# Mutations in a minibinder against the terminase small subunit

Target, terminase small subunit: MPLTPKQEAFAQHYVKHGNKSDAYRHAYDTSKMADETIWVKANELSSHGKVSVRIEDLKKELSDKELYTLEESVRGDKKLIERYEKALDVLQDENSTEKQLDVAKRTIRFIGSHGYNSARDRLAKQHGHFEKDNRQKTLPPRQIIDKSDYKNKVQD

Starting binder: GLEAKIAALRKEIREVREEIKSVKRFKKLQERYIKLLSKSTNPKTEPLNQEIKAILRENVKFSKAALAINRELLGMLRERLAAAIRELEEARQ

Every structure and effect reported here was computed rather than measured.

## T45R

The T45R mutant was predicted to bind far more strongly than the starting design. T45, in binder helix 2, had no steady contact with the target. R45 donated a hydrogen bond to the backbone of target L91 and packed against Q92, and binder Q30 gained a hydrogen bond to target Y84. Arginine's long reach probably helped secure this end of the interface. The mutant became the current lead.

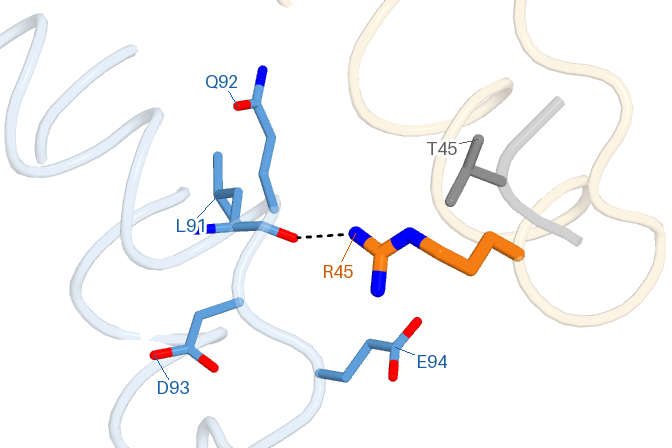
Close-up of T45R with target L91, Q92, D93 and E94, showing the old side chain in gray, the new one in orange and target residues in blue. Here and below, any dashes link polar atoms that lie close in one sampled model; the text counts only contacts that most of the models share.

## L29F

L29F was flagged for a predicted loss of affinity and was not retained. In binder helix 1, L29 had only grazed target I81, Y84 and E85. F29 packed against target E36, W39, Y84 and L88, but the binder shifted, suggesting that the ring did not fit the original arrangement.

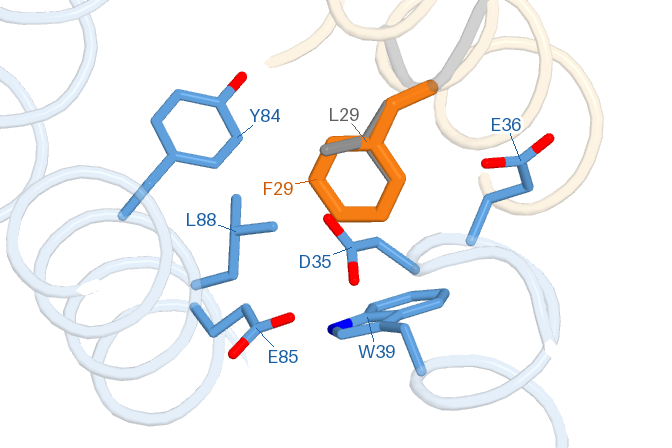
L29F with target E36, W39, Y84, E85 and L88, the old binder superposed on the new pose.

## L29K, E51W, A65L and E72M

Together, L29K, E51W, A65L and E72M greatly weakened predicted binding and were discarded. Binder L29 had lain loosely near target Y84, E51 had formed a salt bridge with target K105, and A65 and E72 had packed on target Y116 and L123, respectively. The mutant could not be placed reliably. Tryptophan cannot form the salt bridge, a plausible cause, although no mutation was isolated.

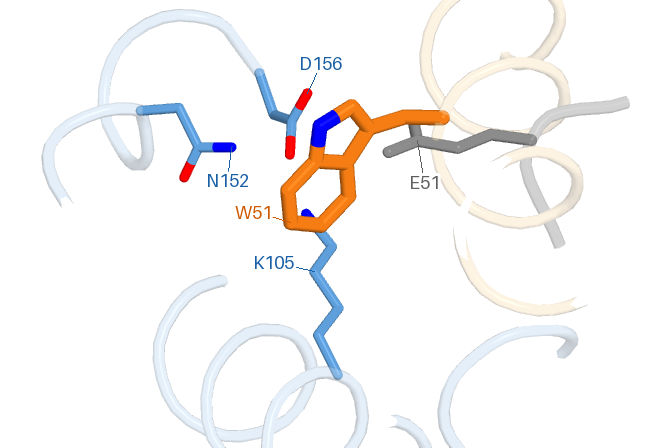
E51W with target K105, N152 and D156.

## R80E

The R80E mutant was predicted to bind about as strongly as the current lead, which was kept. Late in binder helix 2, both R80 and E80 hydrogen-bonded to target Q126. A glutamine amide can donate or accept hydrogen bonds, which may explain why either charge was tolerated.

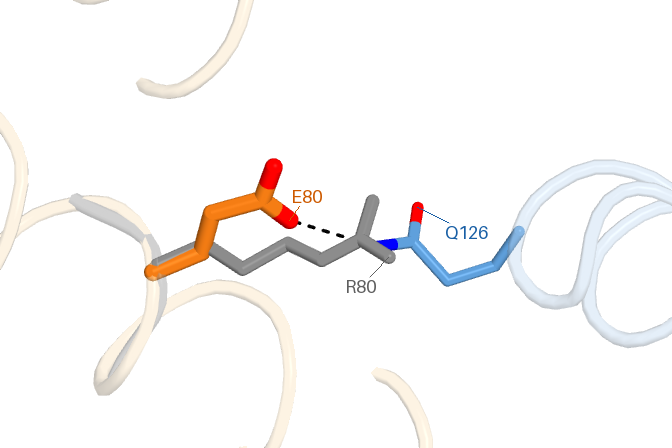
R80E with target Q126, the old binder superposed on the new pose.

## R80F

R80F registered as roughly neutral for predicted affinity and was not adopted. The binder exchanged its hydrogen bond from R80 to target Q126 for aromatic packing on target F130. Elsewhere, binder F62 reached target Q143, while Q30 lost its hydrogen bond to target Y84. These changes may have balanced, or position 80 may contribute little.

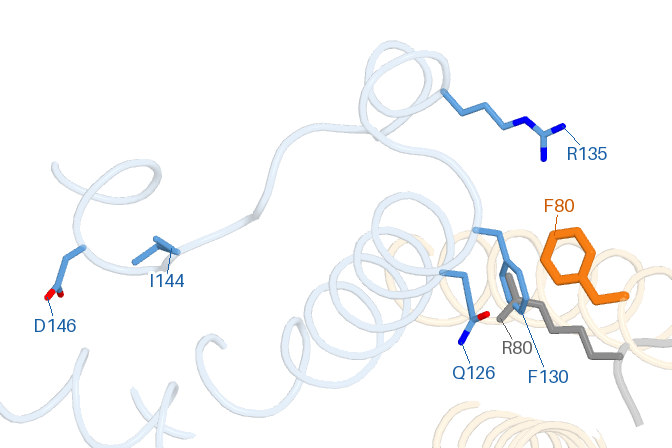
R80F with target Q126, F130, R135, I144 and D146.

## S22Y, F26W, L73F and E87W

Predicted binding fell sharply with S22Y, F26W, L73F and E87W, and the set was dropped. Binder Y22 reached target G76 and L80, where serine had made no steady contact. W26 kept target Y84 and I111 but exchanged G112 for L80 and I81. F73 kept target R122 and Q126 but lost L123, and position 87 remained out of contact. The pose shifted, perhaps because of the combined bulk.

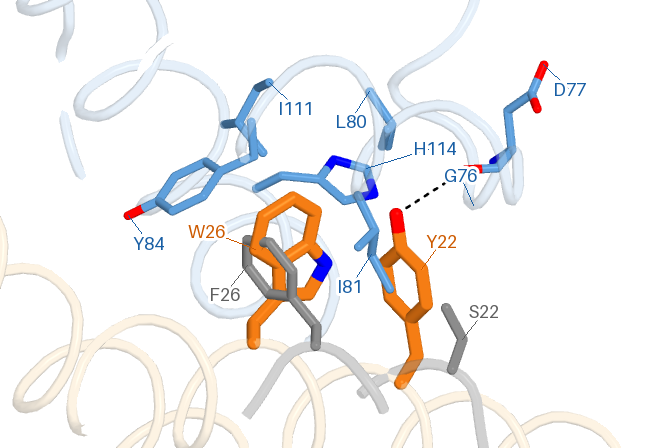
F26W and S22Y with target G76, D77, L80, I81, Y84 and I111.

## L56F, E72D, L73M and E87F

The mutant carrying L56F, E72D, L73M and E87F was predicted to bind far less strongly than the current lead and was set aside. In helix 2, position 56 moved from target Y84 to L88 and I108, the shorter D72 lost target L123, and M73 lost target Q126. Position 87 still made no steady contact. The binder shifted, and its N59 no longer hydrogen-bonded to target Y84. Disturbed packing around that tyrosine was one possible cause among several.

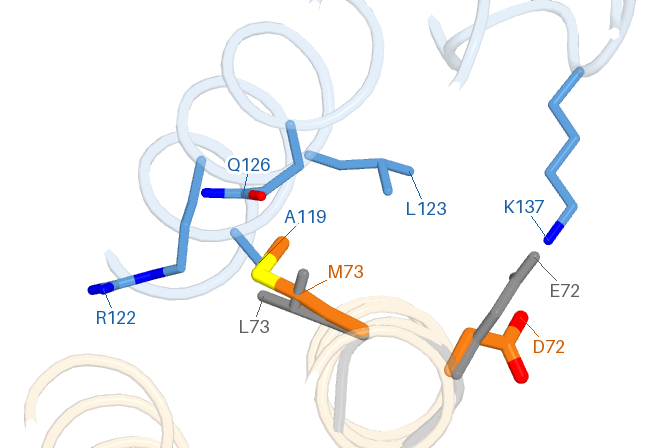
L73M and E72D with target A119, R122, L123 and Q126, the old binder superposed on the new pose.

## Y33T, L36K, A65M and E79V

Y33T, L36K, A65M and E79V were marked as a predicted affinity gain, and all were carried forward. The mutated residues kept their partners: T33 packed on target L88, K36 brushed target Q92, M65 packed on target Y116, and V79 stayed out of contact. Binder R25 and F26 gained packing on target I81, and F26 also reached L80 while leaving G112. Helix 1 may have settled better with a smaller residue at 33, but the contribution of each mutation was unresolved.

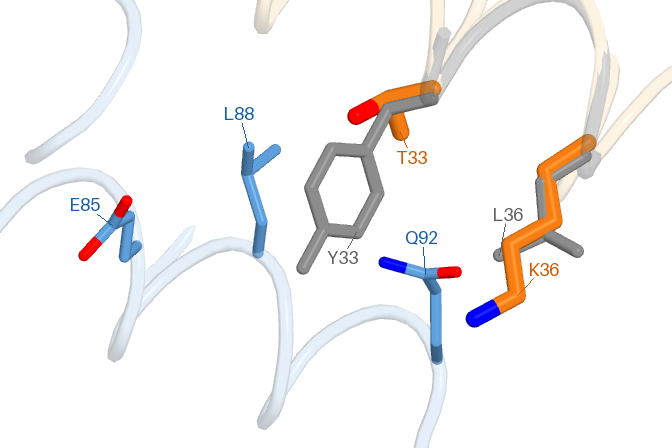
Y33T and L36K with target E85, L88 and Q92.

## Q30F, R45T, L48V and M76I

Combining Q30F, R45T, L48V and M76I weakened predicted binding, so the current lead stood. The binder adopted a different pose. F30 could not reproduce glutamine's hydrogen bond to target Y84 and instead packed on L88 and Y116. T45 lost the bond to the target L91 backbone, V48 moved from target L101 to K105, and I76 lost target Q126 and F130. Removing several anchors at once probably allowed the rearrangement.

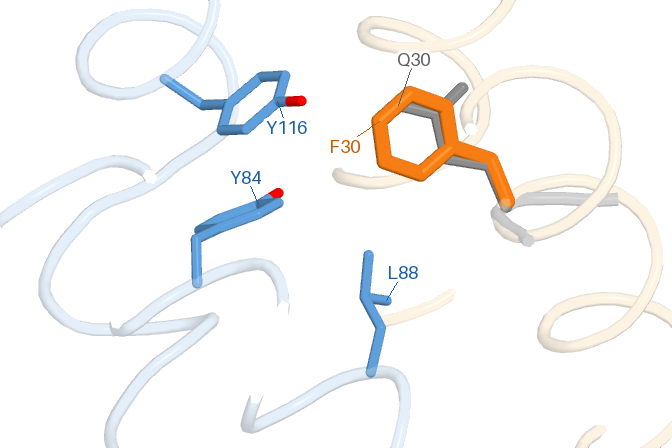
Q30F with target Y84, L88 and Y116, the old binder superposed on the new pose.

## R45S, E51D, I69L and L73F

With R45S, E51D, I69L and L73F, the binder was predicted to bind far more weakly, and none was retained. Binder R45 had bonded to the target L91 backbone and E51 had paired with target K105. I69 had packed on target Y116, A119 and L123, and L73 on R122 and Q126. No dependable pose emerged, so the new contacts could not be assessed.

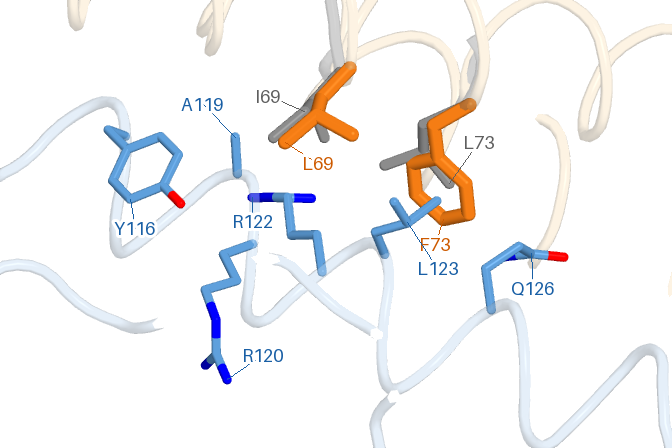
I69L and L73F with target Y116, A119, R120, R122, L123 and Q126, the mutant superposed on the earlier pose.

## E51D

E51D alone was flagged for a large predicted loss of affinity and was rejected. Binder E51 had both packed against target K105 and formed a salt bridge with it, whereas the mutant had no reliable pose. Aspartate keeps the charge but is one methylene shorter, so reach appeared to matter. This mutation could by itself account for the preceding result.

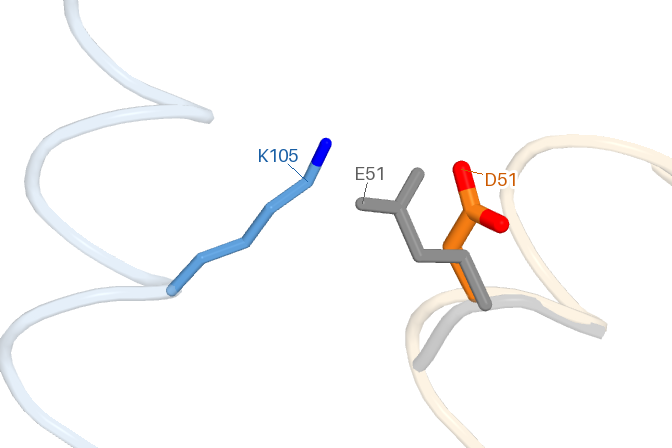
E51D with target K105, the mutant superposed on the earlier pose.

## F26L

F26L improved predicted binding and was incorporated into the current lead. In helix 1, F26 had packed on target L80, I81, Y84 and I111, while L26 kept only Y84. Binder E72 regained packing on target L123. The reduced contact at 26 did not explain the gain, although a smaller hydrophobic side chain may have let the helices seat more easily.

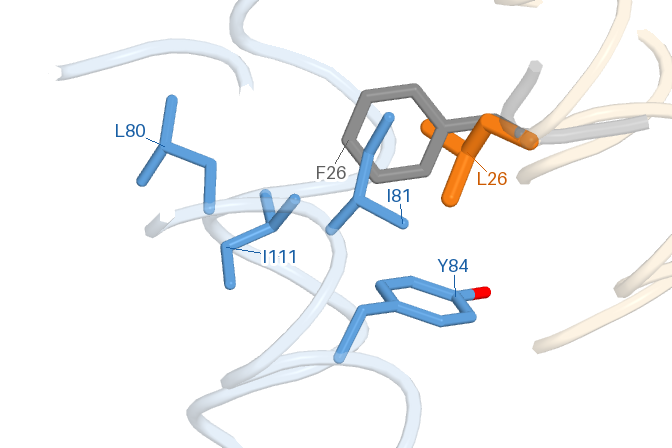
F26L with target L80, I81, Y84 and I111.

## K5R, R14L, E15R and L37M

The K5R, R14L, E15R and L37M mutant was predicted to bind about as well as the current lead and was not taken forward. In helix 1, position 5 remained out of contact, while L14 and M37 turned glancing contacts with target L70 and Q92, respectively, into packing. R15 gave up glutamate's packing on L70 and lay near the like-charged target R122. Binder E12 also lost its hydrogen bond to target Q126. Better packing may have been offset by poorer polar interactions.

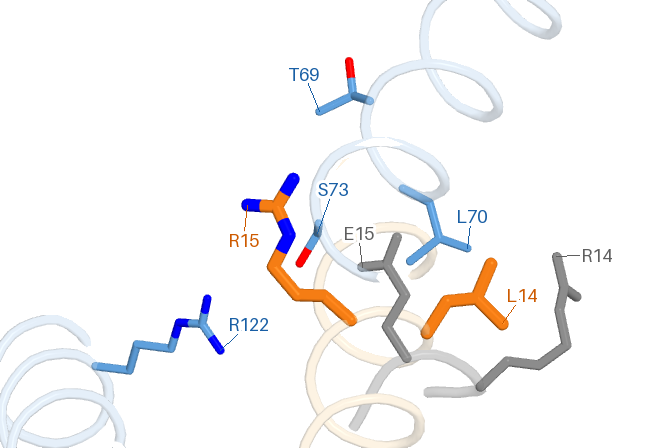
E15R and R14L with target T69, L70, S73 and R122.

## R25E, R45T, I52V and F62Y

R25E, R45T, I52V and F62Y scarcely moved predicted affinity, and the current lead was kept. Binder E25 packed on target I81, which arginine had only skimmed. T45 lost the bond to the target L91 backbone but packed on E94, and V52 preserved packing on L91. Y62 kept target S113 and Y116 and added Q143. R45 was thus dispensable in this background, possibly because the other mutations compensated.

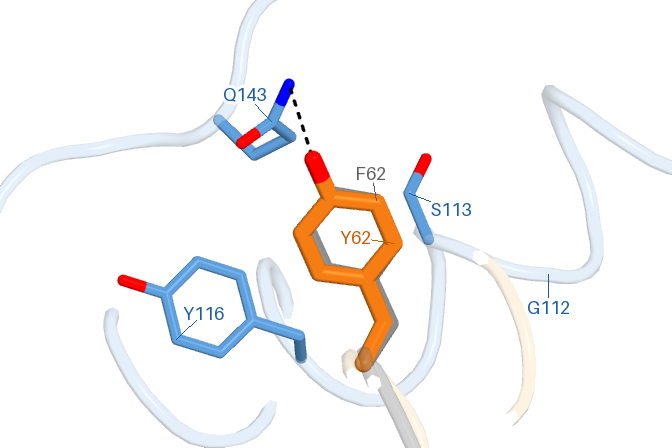
F62Y with target G112, S113, Y116 and Q143, the old binder superposed on the new pose.

## E12I

Predicted binding was weaker with E12I, which was discarded. In helix 1, E12 had hydrogen-bonded to target Q126, whereas I12 packed on target L70 and E71. The pose shifted, bringing binder L9 onto target L67 and binder K11 into a salt bridge with target E71. Since the preceding mutants included one that lost the Q126 bond at little cost, the displacement may have mattered more than the bond.

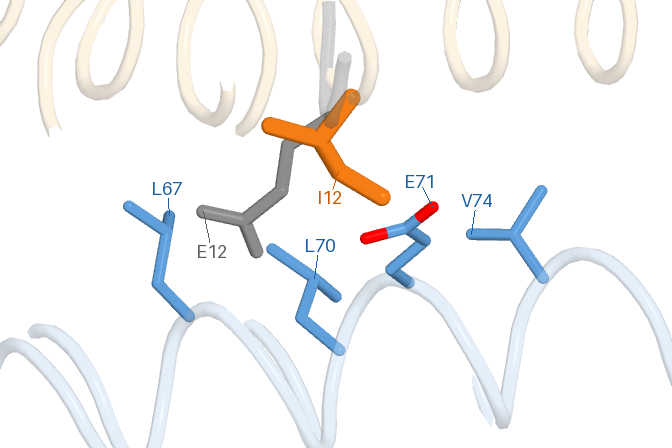
E12I with target L67, L70, E71 and V74, the old binder superposed on the new pose.

## R25T

The R25T mutant was predicted to match the current lead approximately and was not retained. Binder T25 packed on target I81, which R25 had touched only lightly. As with E25, closer contact brought no evident benefit, suggesting a permissive position.

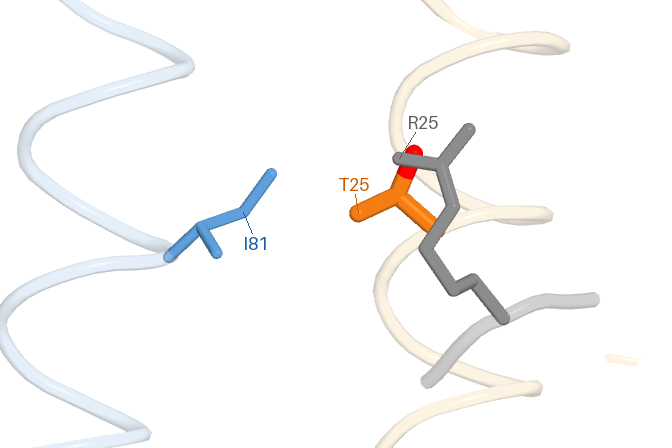
R25T with target I81.

## K27Y

K27Y was flagged as making little difference to predicted affinity, leaving the current lead unchanged. Neither lysine nor tyrosine at this helix 1 position made steady contact with the target, which probably explained the tolerance. Binder L26 gained packing on target I81, while L29 lost target L88.

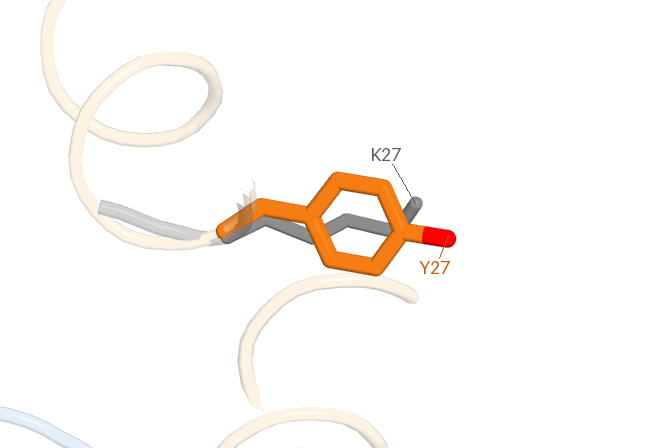
Close-up of K27Y, with no target residue near enough to be drawn.

## Final design and target preferences

The best design carried F26L, Y33T, L36K, T45R, A65M and E79V. It had a confidently modelled interface and was predicted to bind far more strongly than the starting design.

Final binder: GLEAKIAALRKEIREVREEIKSVKRLKKLQERTIKKLSKSTNPKREPLNQEIKAILRENVKFSKMALAINRELLGMLRVRLAAAIRELEEARQ

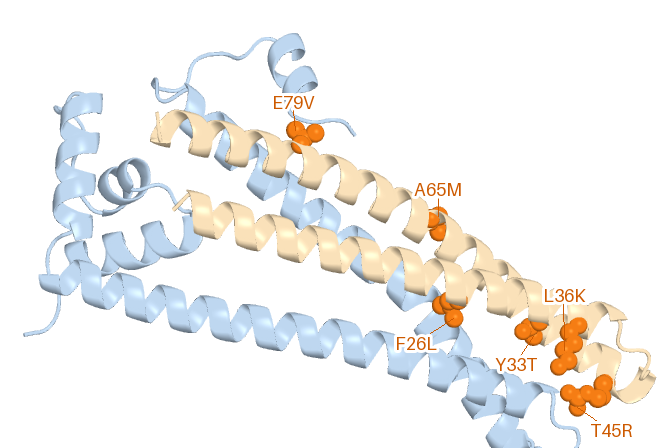
The final complex, with the target in pale blue, the binder in pale orange and side chains that differ from the start as orange spheres.

The predictions favored a binder whose helix 2 laid hydrophobic side chains along the target: L48 on L101, I52 on L91, I55 on K105, I108 and R109, and F62, M65, A66 and I69 around Y116. Binder L73, M76 and L77 continued this surface toward target Q126. Most of these positions were not varied singly, so their importance was inferred from contacts. Target Y84 was best served by aliphatic packing from binder L26, L29 and L56, with hydrogen bonds from the amides of Q30 and N59.

Among polar residues, the predictions most clearly favored glutamate at binder position 51, long enough to pair with target K105. Arginine at 45, reaching the target L91 backbone, gave a large predicted gain, although one combination tolerated its removal. Glutamate was preferred to isoleucine at 12, near target Q126. Binder positions 25, 27 and 80 accepted quite different side chains.

The predictions argued against shortening E51, placing aromatic bulk at 26 or 29, and enlarging several interface residues together. New contacts that came with a displaced pose consistently accompanied weaker predicted binding.